# A nanobody against a DUF1840 domain-containing protein

The target was a DUF1840 domain-containing protein from Betaproteobacteria.

Target sequence: MLVKFTSSTSGQIMMFAPVARQLLEIVGKDCNARGVITTEQLPDAIHRLREASADAKNPDHAEAVSPDENEDAKESVHVGLGQRAYPLIELLEWTRKEDGYVLWEASGDF

Starting nanobody, numbered sequentially along the chain: DVQLVESGGGLVQPGGSLRLSCAASESDFSTYFMAWYRQGPGEQRELVAVIDPKGKTNYADSVKGRFTISRDNAKNMVYLLMSNLRPEDTAVYYCNRHDDGPWGQGTQVTVSS

This is the structural model for those sequences.
Amino acid sequence: MLVKFTSSTSGQIMMFAPVARQLLEIVGKDCNARGVITTEQLPDAIHRLREASADAKNPDHAEAVSPDENEDAKESVHVGLGQRAYPLIELLEWTRKEDGYVLWEASGDF
Amino acid sequence: DVQLVESGGGLVQPGGSLRLSCAASESDFSTYFMAWYRQGPGEQRELVAVIDPKGKTNYADSVKGRFTISRDNAKNMVYLLMSNLRPEDTAVYYCNRHDDGPWGQGTQVTVSS
């Protein structure tokens, strides 16, 4: 299942539902088939996503010191929370600069 | 059960116009993002137009310049003015909040000669 995020002022991005669920839960949203991150909610949403991404990238704080992760570092970096969140964070930041909002749509709740 | 009543659909020739109406029974109607969606035969429901509480609109590329969404917060109404209709606009049209809520029955629009 794909979830489409559409900015009212910028572009759109798509991601798989498991990734979208993880990010929207961080933002504090229910994963209904339709939703909005309003203009007023953008600053807090960006902050929450950046905090969660920073925690995942900091091995000392997130207990990410795992010998097995470093042996497949390229794969670990590609599946890390920071890498998954980055496209949404960028969309939200560009939208915030224009006082816009971001919609999402999926074929069902996820 | 049904909180949304769509109306105004019908059979119309290509190039014609229709105005769809949506009556909502939400006490906080003026605070919601409202939208029109459509579902063609064998297709998934797709977003057509959105209007925020302040009247800012967003449209699907396929209808931009032809459709106009509007709202009347005093009457709890949402409208979709459809102009220059094409056969590919044939669908059941639904109104809803763009965050949650049950679907109404919709209103059928058929564009055919």

All structures and binding effects described here were computed, and none was measured.

## CDR3 and the strand around target R34

The first swap was D99→E in CDR3, where the aspartate only grazed target N32, R34 and G35. The predicted verdict was an improved binder, and the variant became the reference. E99 made a backbone hydrogen bond to target R34, so the longer residue may have settled the loop against that strand.

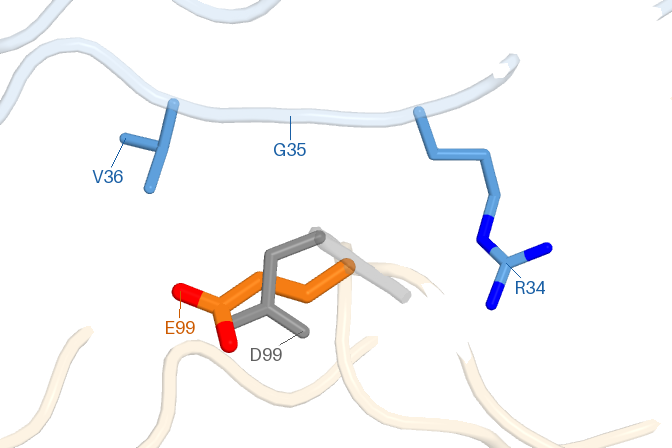
D99→E near target R34, G35 and V36, with the old side chain gray, the new one orange and target residues blue. Here and below, any dashes link polar atoms that lie close in one sampled model; the discussion ignores those that don't recur across predictions.

H98→R replaced a CDR3 histidine that packed against target R34, G35, L103 and E105 and hydrogen-bonded to the backbone of G35 and W104. What this did to predicted binding was reduce it sharply. No reliable pose emerged. A long, charged arginine probably could not reproduce the compact ring's fit between two strands.

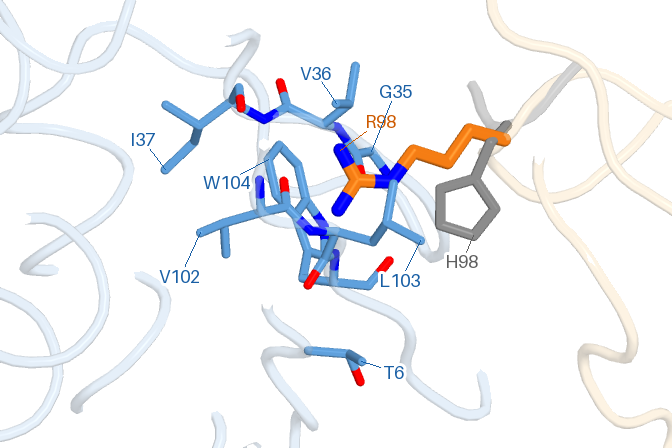
H98→R, overlaid on the reference pose, among target G35, V36, L103 and W104.

## CDR1 and CDR2 around target Y101

F33→P + E99→R changed a CDR1 ring lying against target V36, T38, Y101 and L103, along with the glutamate bonded to R34. The effect on predicted binding was a large reduction. The complex had no dependable arrangement, and either the missing ring or the reversed charge could have been responsible.

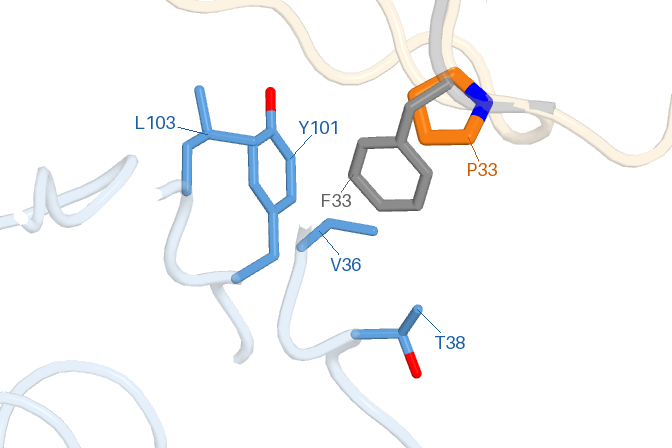
F33→P, overlaid on the reference pose, beside target V36, T38, Y101 and L103.

F33→D changed only that ring, on the same target patch. Against the reference, the variant was predicted to bind far more weakly. Its placement was uncertain, plausibly because a small acid covers this largely nonpolar surface poorly and is costly to bury.

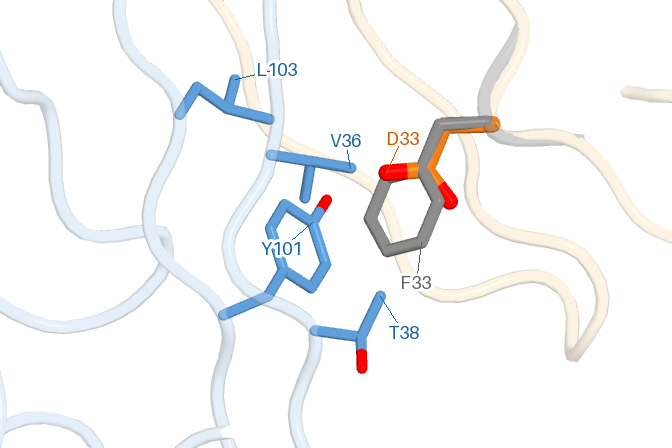
F33→D, overlaid on the reference pose, facing target V36, T38, Y101 and L103.

D52→M + G101→T altered a CDR2 aspartate resting on target Y101 and a CDR3 glycine that brushed R34. The computed verdict was a badly impaired binder. No convincing pose remained, and the two swaps could not be judged separately.

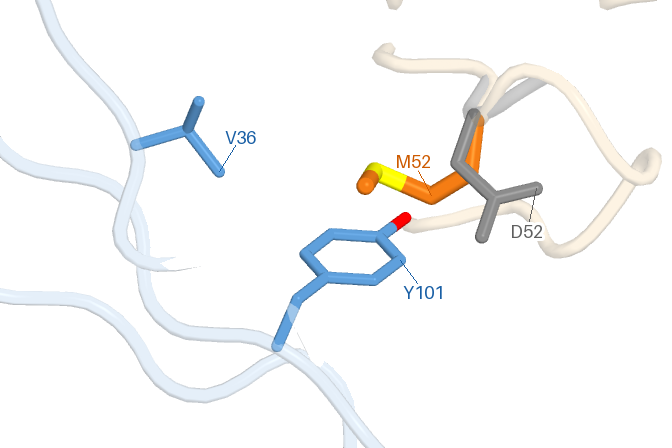
D52→M, overlaid on the reference pose, near target V36 and Y101.

N58→Y replaced a CDR2 asparagine that packed against target S8. What it did to predicted binding was improve it, and the swap was carried forward with E99. Y58 lay against target T6, S8, Y101 and L103 and made a backbone hydrogen bond to Y101, while binder K56 gained a hydrogen bond to target T39. The broad ring probably covered surface that asparagine could not reach.

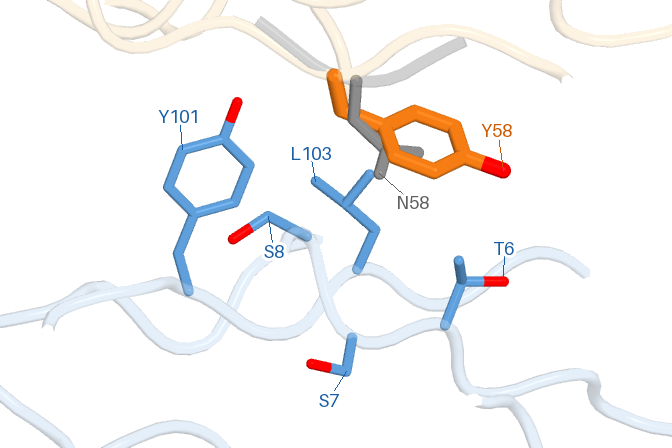
N58→Y alongside target T6, S7, S8, Y101 and L103.

D52→S shortened and neutralized the residue resting on target Y101. The effect on modelled binding was a steep reduction. No trustworthy pose was found, suggesting that a small polar group could not stand in for aspartate.

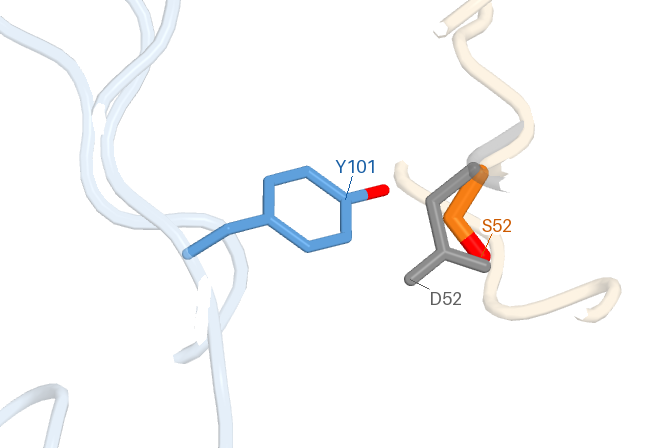
D52→S, overlaid on the reference pose, next to target Y101.

## Contacts near target N32, S8 and L103

D100→V removed a CDR3 aspartate that touched target N32 and sat near the like charge of target D109. Relative to the reference, the variant was expected to bind far more weakly. It had no settled pose. Removing the repulsion was apparently insufficient, and branched valine may have suited the loop poorly.

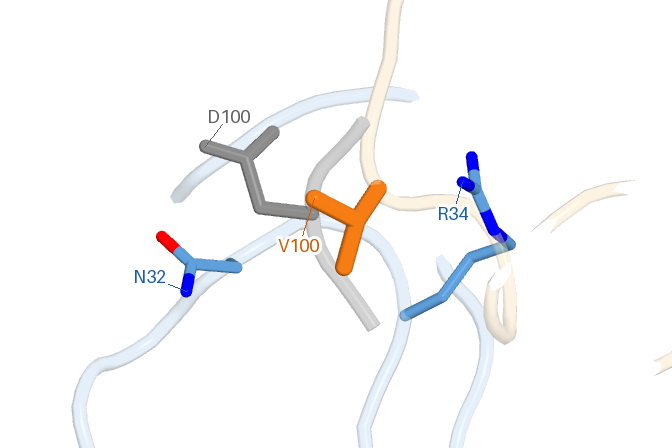
D100→V, overlaid on the reference pose, near target N32 and R34.

Y58→A removed the ring spanning target T6, S8, Y101 and L103. The predicted verdict was an impaired binder. A58 touched only S8, and binder L47 and H98 both lost their packing against target E105. The ring may therefore have steadied contacts beyond its own.

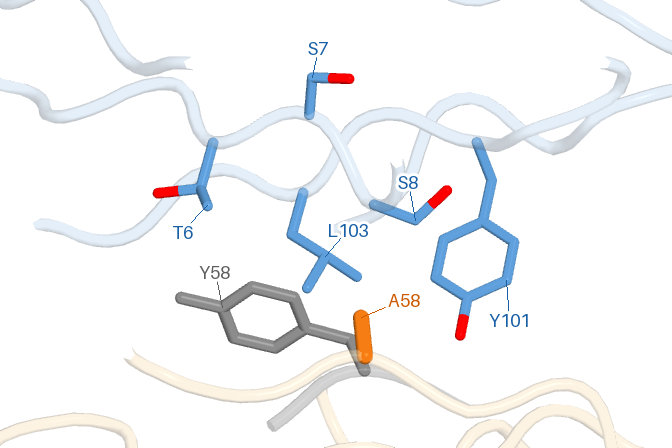
Y58→A beside target T6, S7, S8, Y101 and L103.

V50→A trimmed a CDR2 valine packed against target Y101 and L103. What this did to computed binding was reduce it greatly. The binder could not be placed with confidence, and losing two methyl groups probably left a gap in the nonpolar contact.

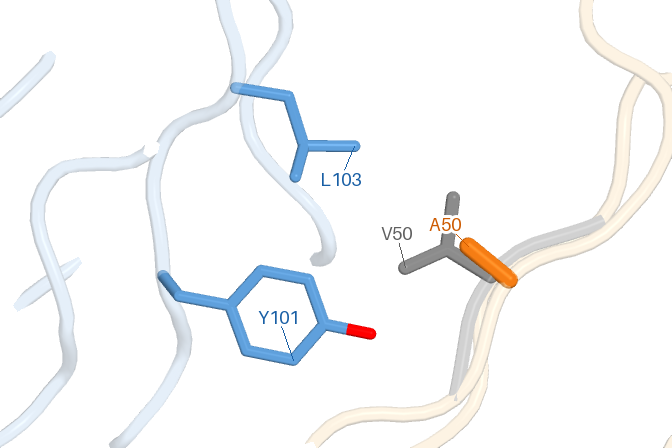
V50→A, overlaid on the reference pose, facing target Y101 and L103.

D52→N kept the shape of the residue on target Y101 but removed its charge. The effect on predicted binding was a severe reduction. Again no reliable pose emerged. Together with the serine result, this suggested that the carboxylate mattered, perhaps by organizing CDR2, although its packing contact alone did not explain why.

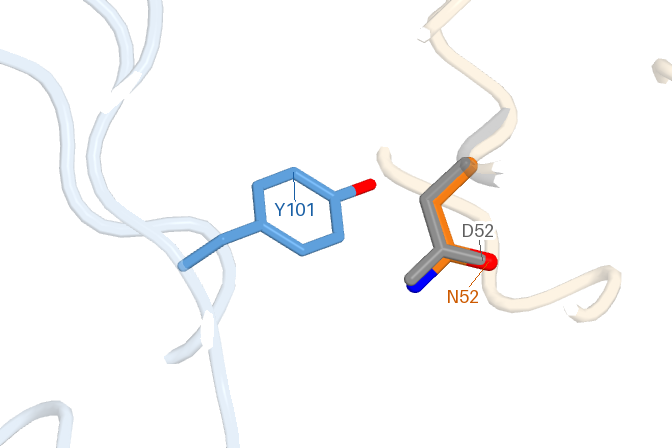
D52→N, overlaid on the reference pose, against target Y101.

## The CDR3 loop and neighboring positions

E99→R, this time alone, reversed the charge of the residue with a backbone hydrogen bond to target R34. The variant was predicted to bind much more weakly than the reference. The nanobody adopted a different pose, with R99 packing against target E98 and D99 and forming both a salt bridge with E98 and a hydrogen bond to its backbone. A positive charge near target R34 may have disfavored the original arrangement, and the new contacts did not compensate.

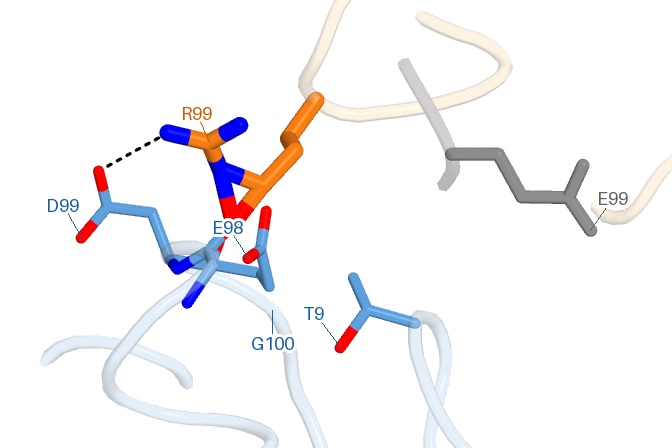
E99→R, with the earlier binder overlaid on the new pose, near target T9, E98, D99 and G100.

D100→E lengthened the acid that touched target N32 and lay close to D109. The computed verdict was a greatly impaired binder. No dependable pose was obtained. Glutamate kept the like charge and, as with valine, its shape may have fitted this spot badly.

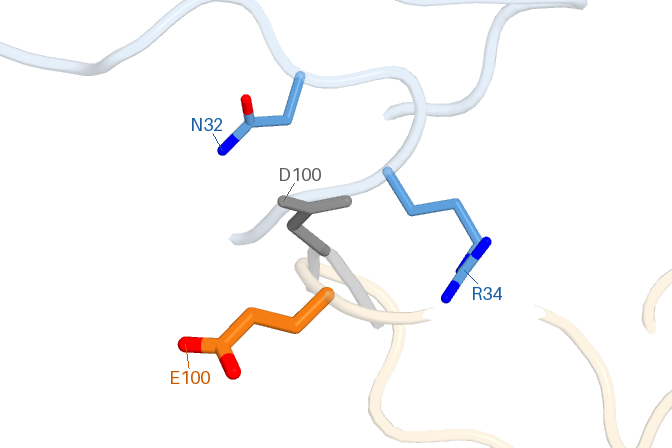
D100→E, overlaid on the reference pose, beside target N32 and R34.

D52→S + D100→G removed the aspartates contacting target Y101 and N32, respectively. What the pair did to predicted binding was reduce it heavily. The pose was unresolved, but D52→S had already done that alone, so the variant said little about glycine.

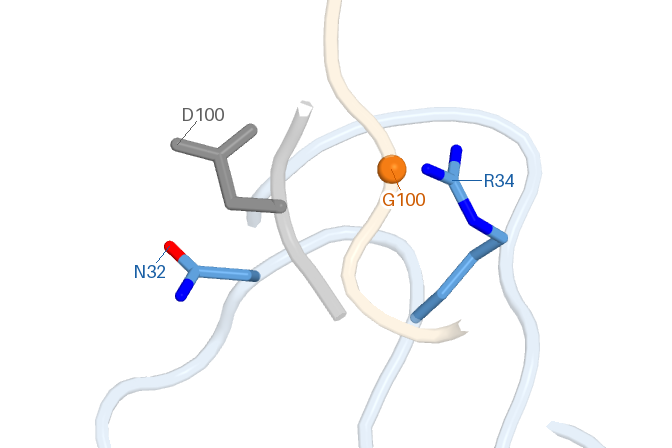
D100→G, overlaid on the reference pose, near target N32 and R34.

E99→L put a nonpolar side chain on the residue hydrogen-bonded to target R34. The effect on expected binding was a large reduction. No credible pose remained. Since aspartate and glutamate both supported the pose while arginine and leucine did not, an acid was probably preferred near R34, though no salt bridge to it appeared.

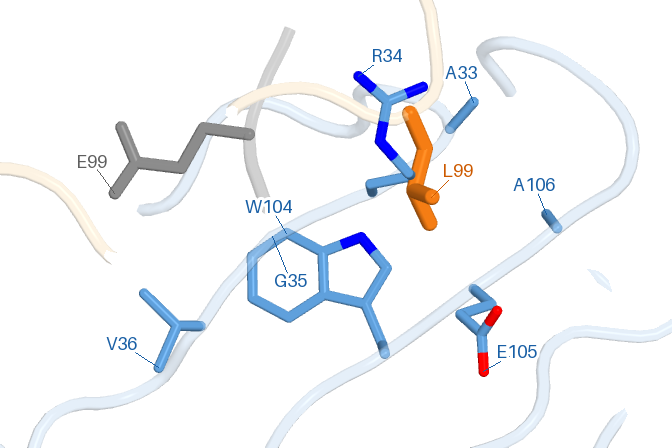
E99→L, overlaid on the reference pose, near target R34, G35, V36 and E105.

Y32→D + D100→G changed a CDR1 tyrosine with no persistent target contact and the aspartate near target N32 and D109. The variant was predicted to bind more tightly than the reference, and both swaps were kept. D32 also made no lasting contact, and G100 only skimmed target R34. Binder H98 gained a backbone hydrogen bond to R34 as E99 lost its own and packed against G35, while Y58 lost its packing on target Y101. Glycine may have relieved repulsion while letting the loop adjust, but neither swap was tested alone, so neither could take the credit.

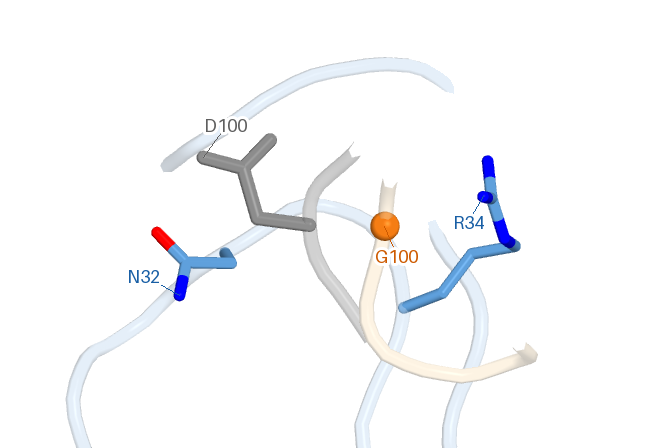
D100→G alongside target N32 and R34.

## Binder positions facing target S8 and R34

Y58→S replaced the ring that now covered target T6, S8 and L103. The modelled verdict was an impaired binder. S58 touched S8 and Y101 but missed T6 and L103, and binder K56 lost its hydrogen bond to target T39. As with asparagine and alanine, a smaller side chain seemed to cover too little.

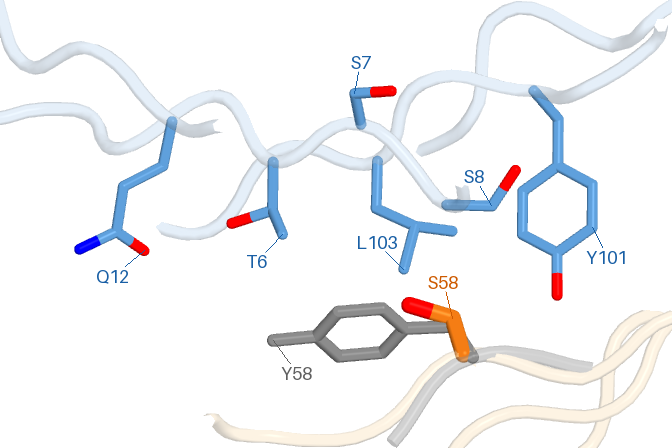
Y58→S beside target T6, S8, Y101 and L103.

R97→K + G100→A changed two CDR3 residues, one making a backbone hydrogen bond to target R34 and the other barely reaching it. What they did to predicted binding was reduce it sharply. No reliable pose was left. Either swap might have altered the loop's shape, but these contacts did not reveal which.

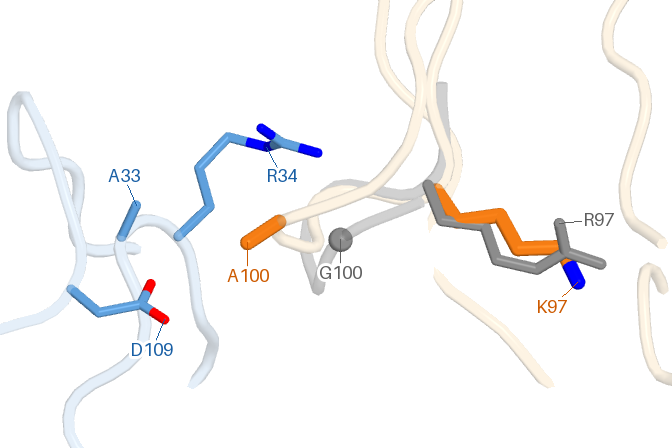
R97→K + G100→A, overlaid on the reference pose, near target A33, R34 and D109.

## The interface as a whole

The best design carried Y32→D + N58→Y + D99→E + D100→G. It had a confidently modelled interface and was predicted to bind far better than the starting nanobody.

Final sequence: DVQLVESGGGLVQPGGSLRLSCAASESDFSTDFMAWYRQGPGEQRELVAVIDPKGKTYYADSVKGRFTISRDNAKNMVYLLMSNLRPEDTAVYYCNRHEGGPWGQGTQVTVSS

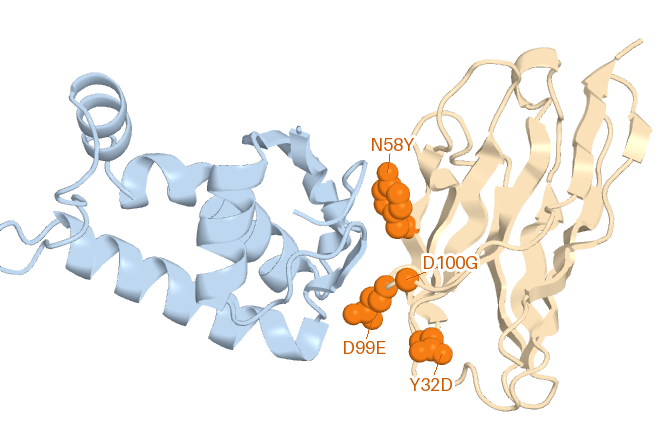
The final complex, with the target pale blue, the binder pale orange and side chains that differ from the start as orange spheres.

The predictions favored a binder that covered the target patch formed by V36, T38, Y101 and L103, using an aromatic ring at binder position 33, valine at 50 and aspartate at 52. Tyrosine at binder position 58 extended that coverage to target T6 and S8. Along the target's R34 strand, they favored histidine at binder position 98 and an acid, preferably glutamate, at 99. Glycine at 100 was favored in combination with aspartate at 32.

Binder R97, Y37 and W103 also held target R34, and L47 lay against target E105. Binder K54 and K56 formed salt bridges with target E40 and D99, respectively. None of these binder positions was varied alone, so their preferences remained open.

The changes to avoid, according to the predictions, were shrinking binder residue 50 or 58, removing the acid at 52 or 99, and placing aspartate at 33, arginine at 98, or valine or glutamate at 100.